The starting design was a 94-residue helical minibinder set against strands and loops of a DUF6265 domain-containing protein from Alphaproteobacteria.

Target sequence: MKRLAALLLIAGCTSAPSSAREASLDWLTGCWENADDSYREVWSPSEQGYYFGYAVSLKDGAVSFFEQTRIDPGPPAVFNAYPAGKGLSPFPEISRTDTSISFAEPAHDYPQLIVYRKTEAGLSARISLEDGSSAQDFDFAPCPIPR

Starting binder sequence: GNELIRLFLRVVFEFARELDPDVDENNLVGVYLSREEVEELAERLLEEGIPEEDVELFEEAYEEMAEEFGGDEVALQDVVTYFFYAYRERRRAQ

Predicted complex (target, then binder):
């Protein structure tokens, strides 16, 4: 008789709640470099849903420009850009999948839309106007964290 | 609007491809401009109908990047990034 009661309790506990509500952005974390190593993006591991990052442009291995970034958890998550450490350019999330996230702010001049996607080779990014015009595409492979 | 931004970026991309056809055609990373090349691009932007005040702001973005990063050759992507930041700040101040 005690064995039947234990099985019923275990069965009730194993009907767990639904899967994760929002896909994590952990696939975005790490070091990402383009083919000729003229551009890198680096994203920290999650700190309670925050992701901290930067982008650098490189000329002959020297930094020629930088942009600081941060994703705030939300909802909606917000991509924040600080070109050359100056000013704030926020882009609220408009959609997400397990392997992609889109941020948009139509009131910005350019870009208005930013899309990150996990790819077989690593990571891709696209910036554009809201309707997808004037697009720029970036294809990245993983890199070791710079020292 | 967006039509002016599309025109601006079309001209910039065409110029970039003329300067360095071996660089990734899908973005402006890896294309570097000297002062003379910025002046040439600025003249082309004016010819295509970009307002003089916007072309002047683009040239100012170049000068600031050249000063901050210590060289007369500056990445085109960086000048464009800083230009649009400055463009938005000018609109906010009006």
């Amino acid at each position: 008789m005690k064995r039947l009661a234990a099985l019923l309790l275990i069965a009730g506990c194993t009907s767990a709640p639904s899967s994760a509500r929002e896909a994590s952005l952990d696939w975005l974390t790490g070091c990402w470099e383009n083919a000729d190593d003229s551009y890198r993006e680096v994203w920290s591991p999650s700190e309670q849903g925050y992701y901290f990052g930067y982008a650098v442009s490189l000329k002959d291995g020297a930094v020629s420009f930088f942009e600081q970034t941060r994703i705030d958890p939300g909802p909606p998550a917000v991509f924040n850009a600080y070109p050359a450490g100056k000013g704030l350019s926020p882009f609220p999330e408009i959609s997400r999948t397990d392997t992609s996230i889109s941020f948009a702010e139509p009131a910005h001049d350019y870009p208005q839309l930013i899309v990150y996607r996990k790819t077989e080779a690593g990571l891709s990014a696209r910036i554009s106007l809201e309707d997808g015009s004037s697009a720029q595409d970036f294809d990245f492979a993983p890199c070791p964290i710079p020292r | 609007g967006n039509e002016l931004i599309r025109l601006f970026l079309r001209v910039v991309f065409e110029f970039a491809r003329e300067l360095d056809p071996d660089v990734d055609e899908n973005n402006l990373v890896g294309v570097y401009l000297s002062r003379e090349e910025v002046e040439e691009l600025a003249e082309r932007l004016l010819e295509e109908g970009i307002p003089e005040e916007d072309v002047e702001l683009f040239e100012e973005a170049y000068e600031e990047m050249a000063e901050e990063f210590g060289g007369d050759e500056v990445a085109l992507q960086d000048v464009v990034t800083y230009f649009f930041y400055a463009y938005r700040e000018r609109r906010r101040a009006q």

Every structure and binding outcome described here was computed rather than measured.

The binder's first helix lay against the target's Tyr110 and Leu129, with binder Arg6 forming a salt bridge to target Asp131. The following loop ran alongside target Gln136 to Phe138, while the third helix leaned on the strand around target Phe65. The fourth helix stretched from target Ser57 and Phe65 to the loop bearing target Asp109 and Tyr110. Each variant was made by mutating the reference, meaning the best binder so far, and was compared with it. At first, the reference was the starting design.

The first variant, Asp78→Leu, scored far below the reference. From the fourth helix, the aspartate had hydrogen-bonded to target Ser57 and rested against target Phe65. Leucine still met the ring but could not form the bond, and the first helix also lost contacts. A nonpolar group beside the serine hydroxyl was probably a poor match.

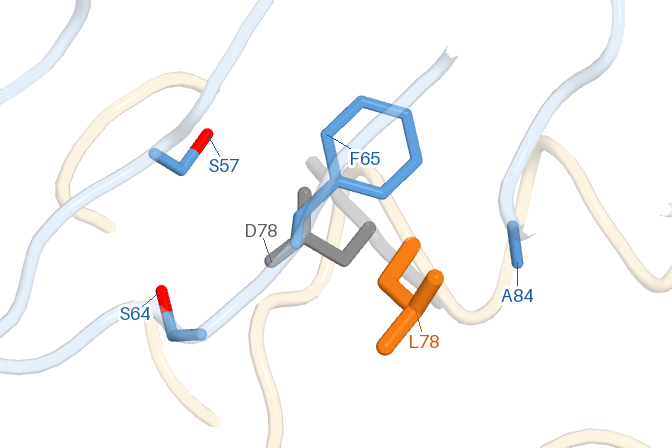
Asp78→Leu near target Ser57 and Phe65, with the old side chain in gray, the new one in orange and target residues in blue. The close-ups each come from a single predicted structure, whose polar contacts are dashed; some don't hold up in repeat predictions, and the text doesn't count them.

Asp78→Tyr also scored far below the reference. This variant could not be placed reliably on the target, so its contacts were unknown. Tyrosine has a hydroxyl, but its long, rigid side chain may not have fitted where the short aspartate sat.

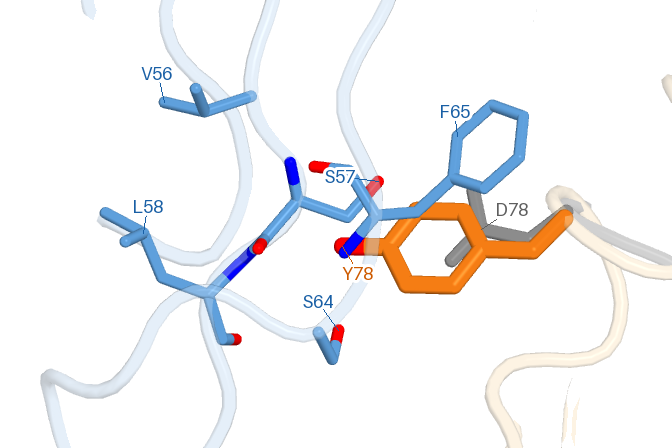
Asp78→Tyr, overlaid on the reference's pose, near target Ser57, Ser64 and Phe65.

Leu4→Asn with Ile5→Val, both in the first helix, came out level with the reference. Position 4 had no lasting contact with the target in either form. At position 5, the shorter valine still reached target Tyr110 and Leu129 but no longer Asp109, a loss that appeared to cost little.

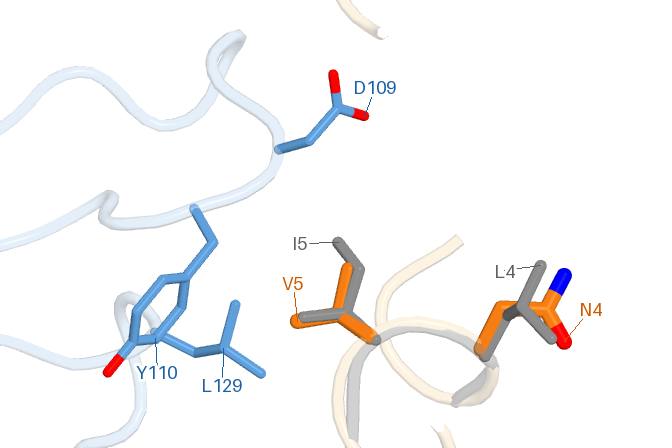
Leu4→Asn and Ile5→Val, with target Asp109, Tyr110 and Leu129.

With Met65→Trp in the third helix, the design scored below the reference. Methionine had lain against target Phe65, whereas tryptophan hydrogen-bonded to the backbone of target Ser64. Some first-helix packing against target Leu129 also disappeared. The flexible methionine may have fitted the aromatic ring in a way that the bulky indole and its new bond could not replace.

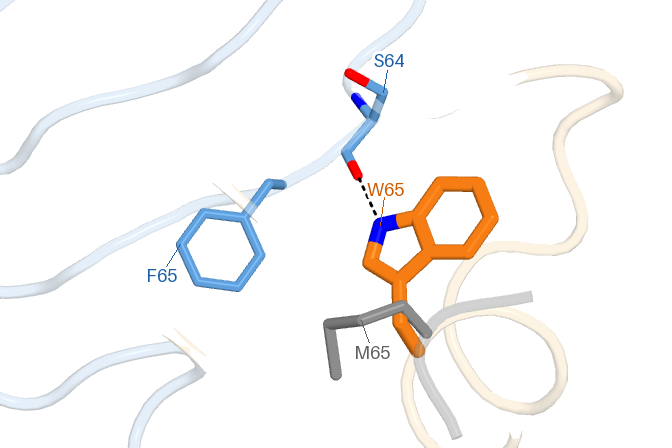
Met65→Trp beside target Ser64 and Phe65.

Pairing Val29→Tyr with Tyr85→Gln left the design about even with the reference. In the binder's loop, tyrosine kept valine's contacts with target Tyr39 and Phe138, left Ser38 and added a hydrogen bond to Asn34. In the fourth helix, glutamine touched target Pro83 instead of Lys86 and Gly87. The mutations may each have been neutral, or their effects may have cancelled.

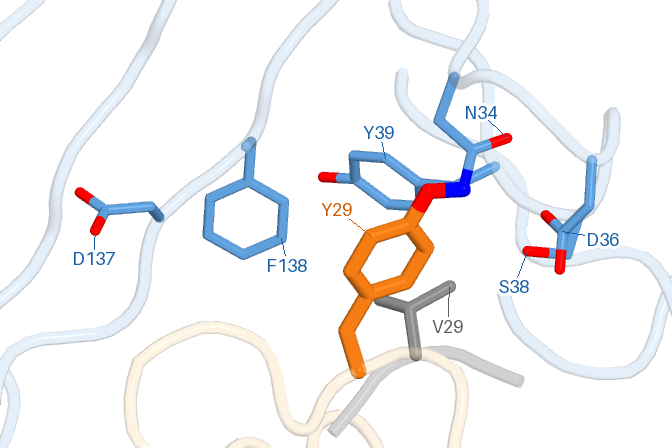
Val29→Tyr among target Asn34, Ser38, Tyr39 and Phe138.

Thr81→Ile scored about the same as the reference. This fourth-helix threonine had touched target Phe65 and Pro83, and isoleucine retained only the proline contact. Both side chains branch close to the backbone, and the hydroxyl had made no hydrogen bond to the target, which may explain why it was dispensable.

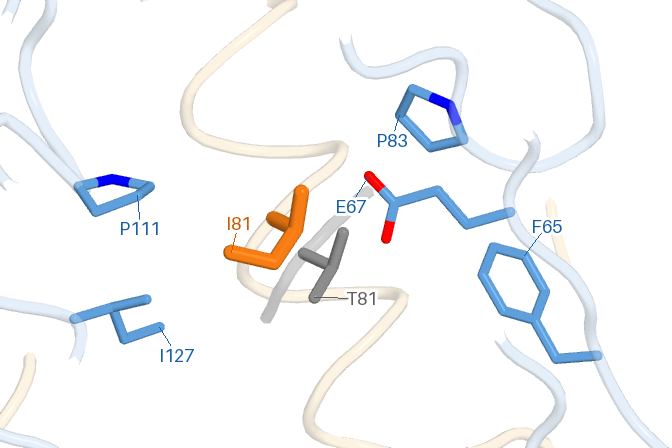
Thr81→Ile near target Phe65, Glu67 and Pro83.

A variant carrying Asn27→Ser and Tyr87→Phe roughly matched the reference. The loop asparagine had contacted target Gln136 and Phe138 and hydrogen-bonded to the backbone of Asp137, which serine only grazed. Phenylalanine lay against target Asp109 just as tyrosine had. New contacts elsewhere, including a hydrogen bond from binder Tyr82 to target Lys86, may have offset the loop's losses.

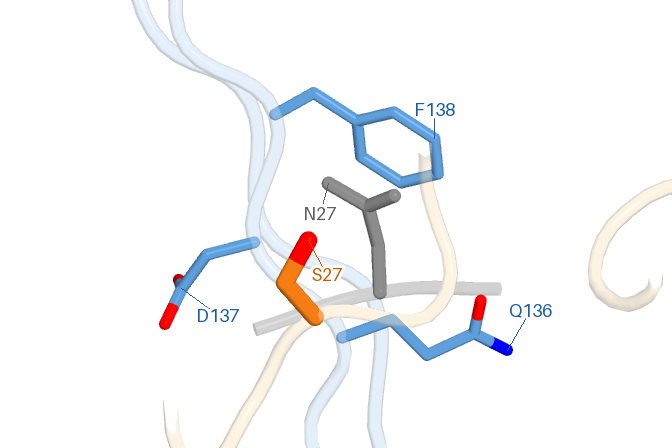
Asn27→Ser alongside target Gln136, Asp137 and Phe138.

Phe84→Tyr, in the fourth helix, made no appreciable difference. Either ring sat against target Asp109 and Tyr110, and the added hydroxyl found no bonding partner on the target. Keeping the aromatic shape seemed sufficient to preserve the fit.

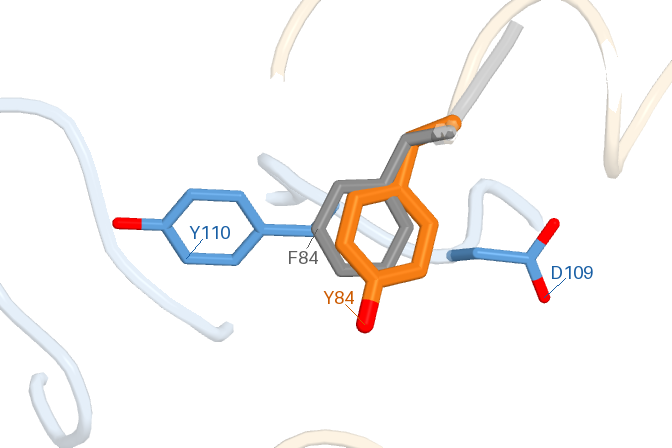
Phe84→Tyr beside target Asp109 and Tyr110.

Together, Asp78→Trp and Phe84→Leu scored far below the reference. Tryptophan kept a hydrogen bond to target Ser57 and touched Phe65 and Glu67, so that bond alone did not guarantee a good result. Leucine held on to target Tyr110 but lost Asp109, and the first helix shed packing against target Tyr110 and Leu129. Extra bulk at position 78, the missing ring at position 84, or both could have been responsible.

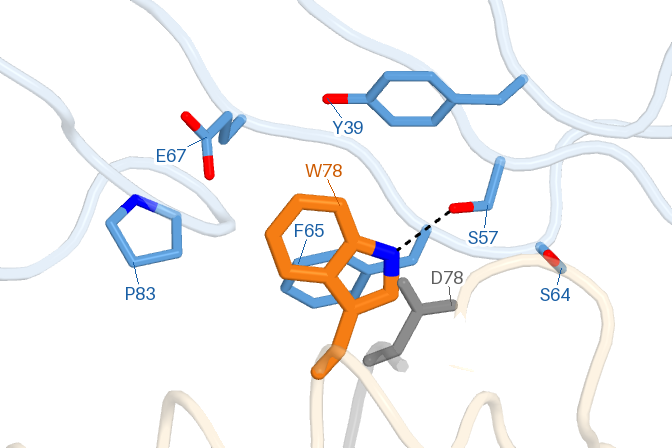
Asp78→Trp among target Ser57, Phe65 and Glu67.

The loop mutations Asn27→Asp and Leu28→His scored on a par with the reference. Aspartate gave up asparagine's hydrogen bond and only brushed target Gln136 and Asp137. Histidine preserved the bond from the binder's backbone to target Gln136 and added another through its side chain. These shifts, along with some lost first-helix packing, appeared to balance out.

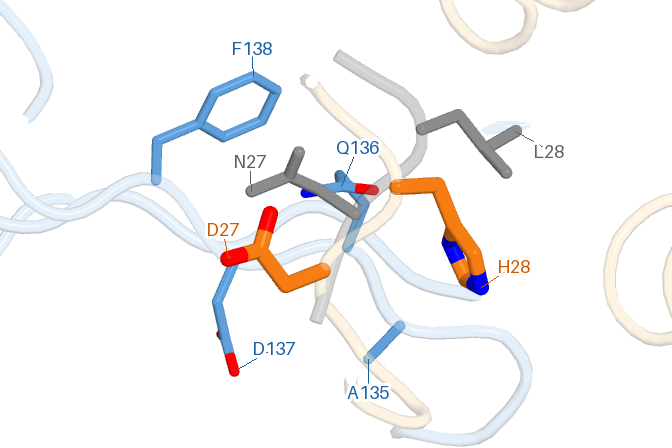
Asn27→Asp and Leu28→His along target Ala135 to Phe138.

Tyr85→Trp landed neither clearly above nor below the reference. The larger ring kept the contacts with target Lys86 and Gly87 and extended to Pro83, but the salt bridge between binder Glu68 and target Lys86 was lost. The extra packing may simply have been traded for that charge pair.

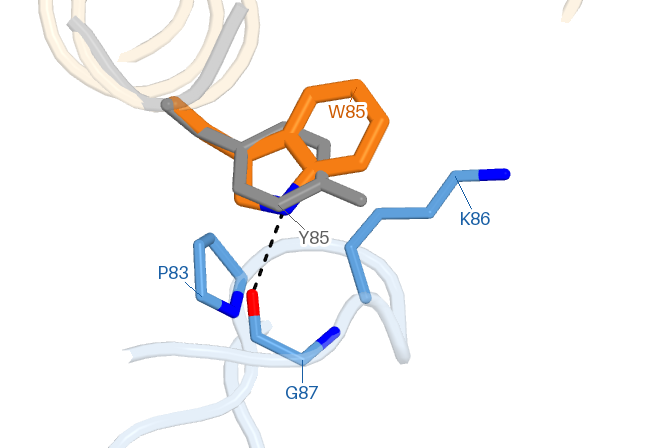
Tyr85→Trp near target Pro83, Lys86 and Gly87.

Combining Gln77→Leu with Asp78→Val put the design far below the reference. The glutamine had made only glancing contact with target Ile127 and Gln136, and the variant had no dependable placement from which to read new contacts. Losing the aspartate's bond to target Ser57 was a plausible cause, although the two mutations were not separated.

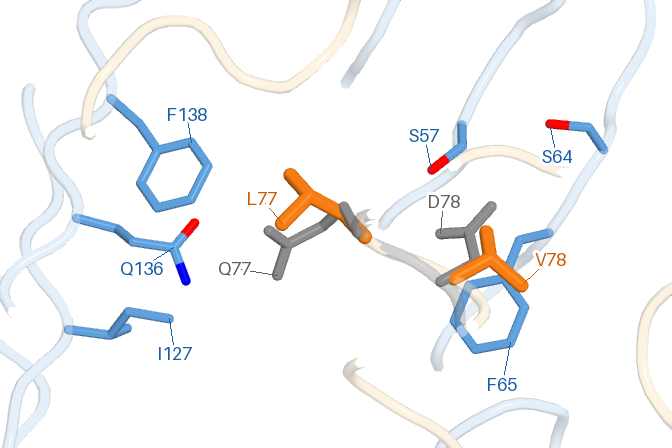
Gln77→Leu and Asp78→Val, overlaid on the reference's pose, near target Ser57, Phe65, Ile127 and Gln136.

Leu9→Phe with Asn26→Ser scored above the reference. In the first helix, phenylalanine kept leucine's contact with target Tyr110 and also reached Ser134. In the loop, serine preserved the backbone-to-backbone hydrogen bond with target Asp137 and added one from its hydroxyl to that residue's backbone. Elsewhere, binder Tyr82 gained contacts with target Phe65 and Lys86, while the loop lost some with target Gln136. Fuller packing, the added bond or both may have helped, but neither mutation was tested alone. Both were carried forward in the new reference.

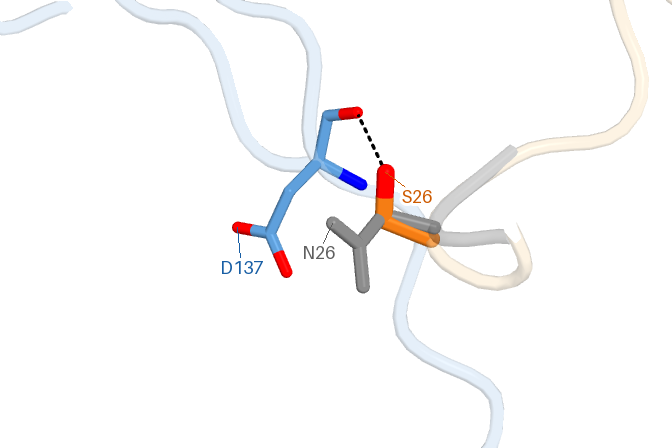
Asn26→Ser beside target Asp137.

On that background, Val29→Arg scored above the reference. Valine had by then been touching only target Phe138, whereas arginine lay against target Tyr39 and hydrogen-bonded to Ser57. Its long hydrocarbon stem and polar tip probably suited a patch offering both a ring and a hydroxyl. The loop's other bonds shifted too, with the backbones of binder Glu25 and Leu28 engaging target Gln136, and binder Asn27 releasing target Asp137. This variant became the reference.

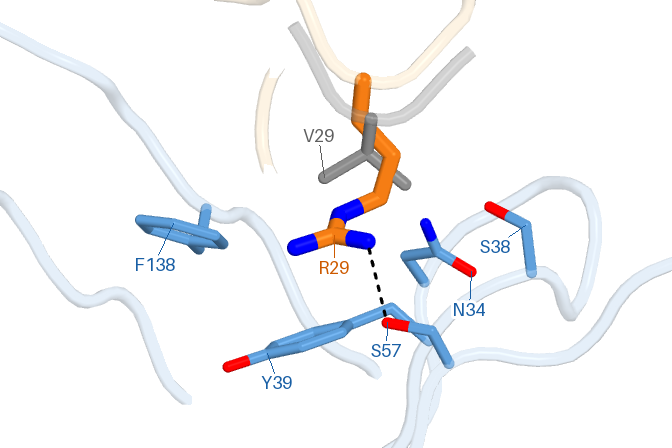
Val29→Arg among target Tyr39, Ser57 and Phe138.

Phe84→Ile scored far below this reference. Both side chains touched target Tyr110, so the local contacts did not by themselves explain the drop. Farther away, binder Glu25 and Leu28 lost their backbone bonds to target Gln136, and binder Ile5 lost target Asp109. Since tyrosine had earlier been tolerated here, a flat ring may have seated the helix in a way that a branched aliphatic side chain could not. Phenylalanine was retained.

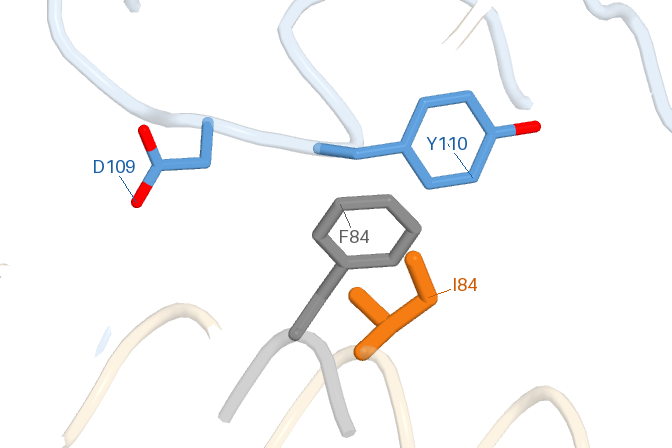
Phe84→Ile beside target Asp109 and Tyr110.

The best design overall carried Leu9→Phe, Asn26→Ser and Val29→Arg. It scored above the starting design, and its interface was predicted with confidence.

Final binder sequence: GNELIRLFFRVVFEFARELDPDVDESNLRGVYLSREEVEELAERLLEEGIPEEDVELFEEAYEEMAEEFGGDEVALQDVVTYFFYAYRERRRAQ

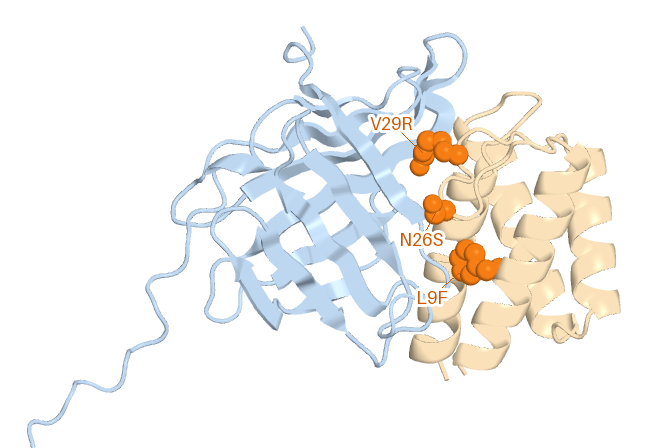
The whole final complex, with the target in pale blue, the binder in pale orange and the side chains that differ from the start as orange spheres.

For this target, the predictions favor a binder whose fourth helix offers a small polar side chain at position 78, beside target Ser57 and Phe65, and an aromatic ring at position 84, against target Tyr110. Aspartate was the only residue tried that served at the former, while phenylalanine or tyrosine served at the latter. In the binder's loop, they favor backbone hydrogen bonds to target Gln136 and Asp137, and a long, polar-tipped arginine at position 29 reaching target Tyr39 and Ser57. They also favor binder Phe9 and Ser26 as a pair, and a flexible methionine at position 65 against target Phe65.

Binder positions 4, 5, 27, 28, 81, 85 and 87 accepted the mutations tried, mostly in pairs, with little change in predicted binding. The choices to avoid, according to the predictions, are nonpolar or bulky residues at binder position 78, a branched aliphatic residue in place of the ring at 84, and tryptophan at 65.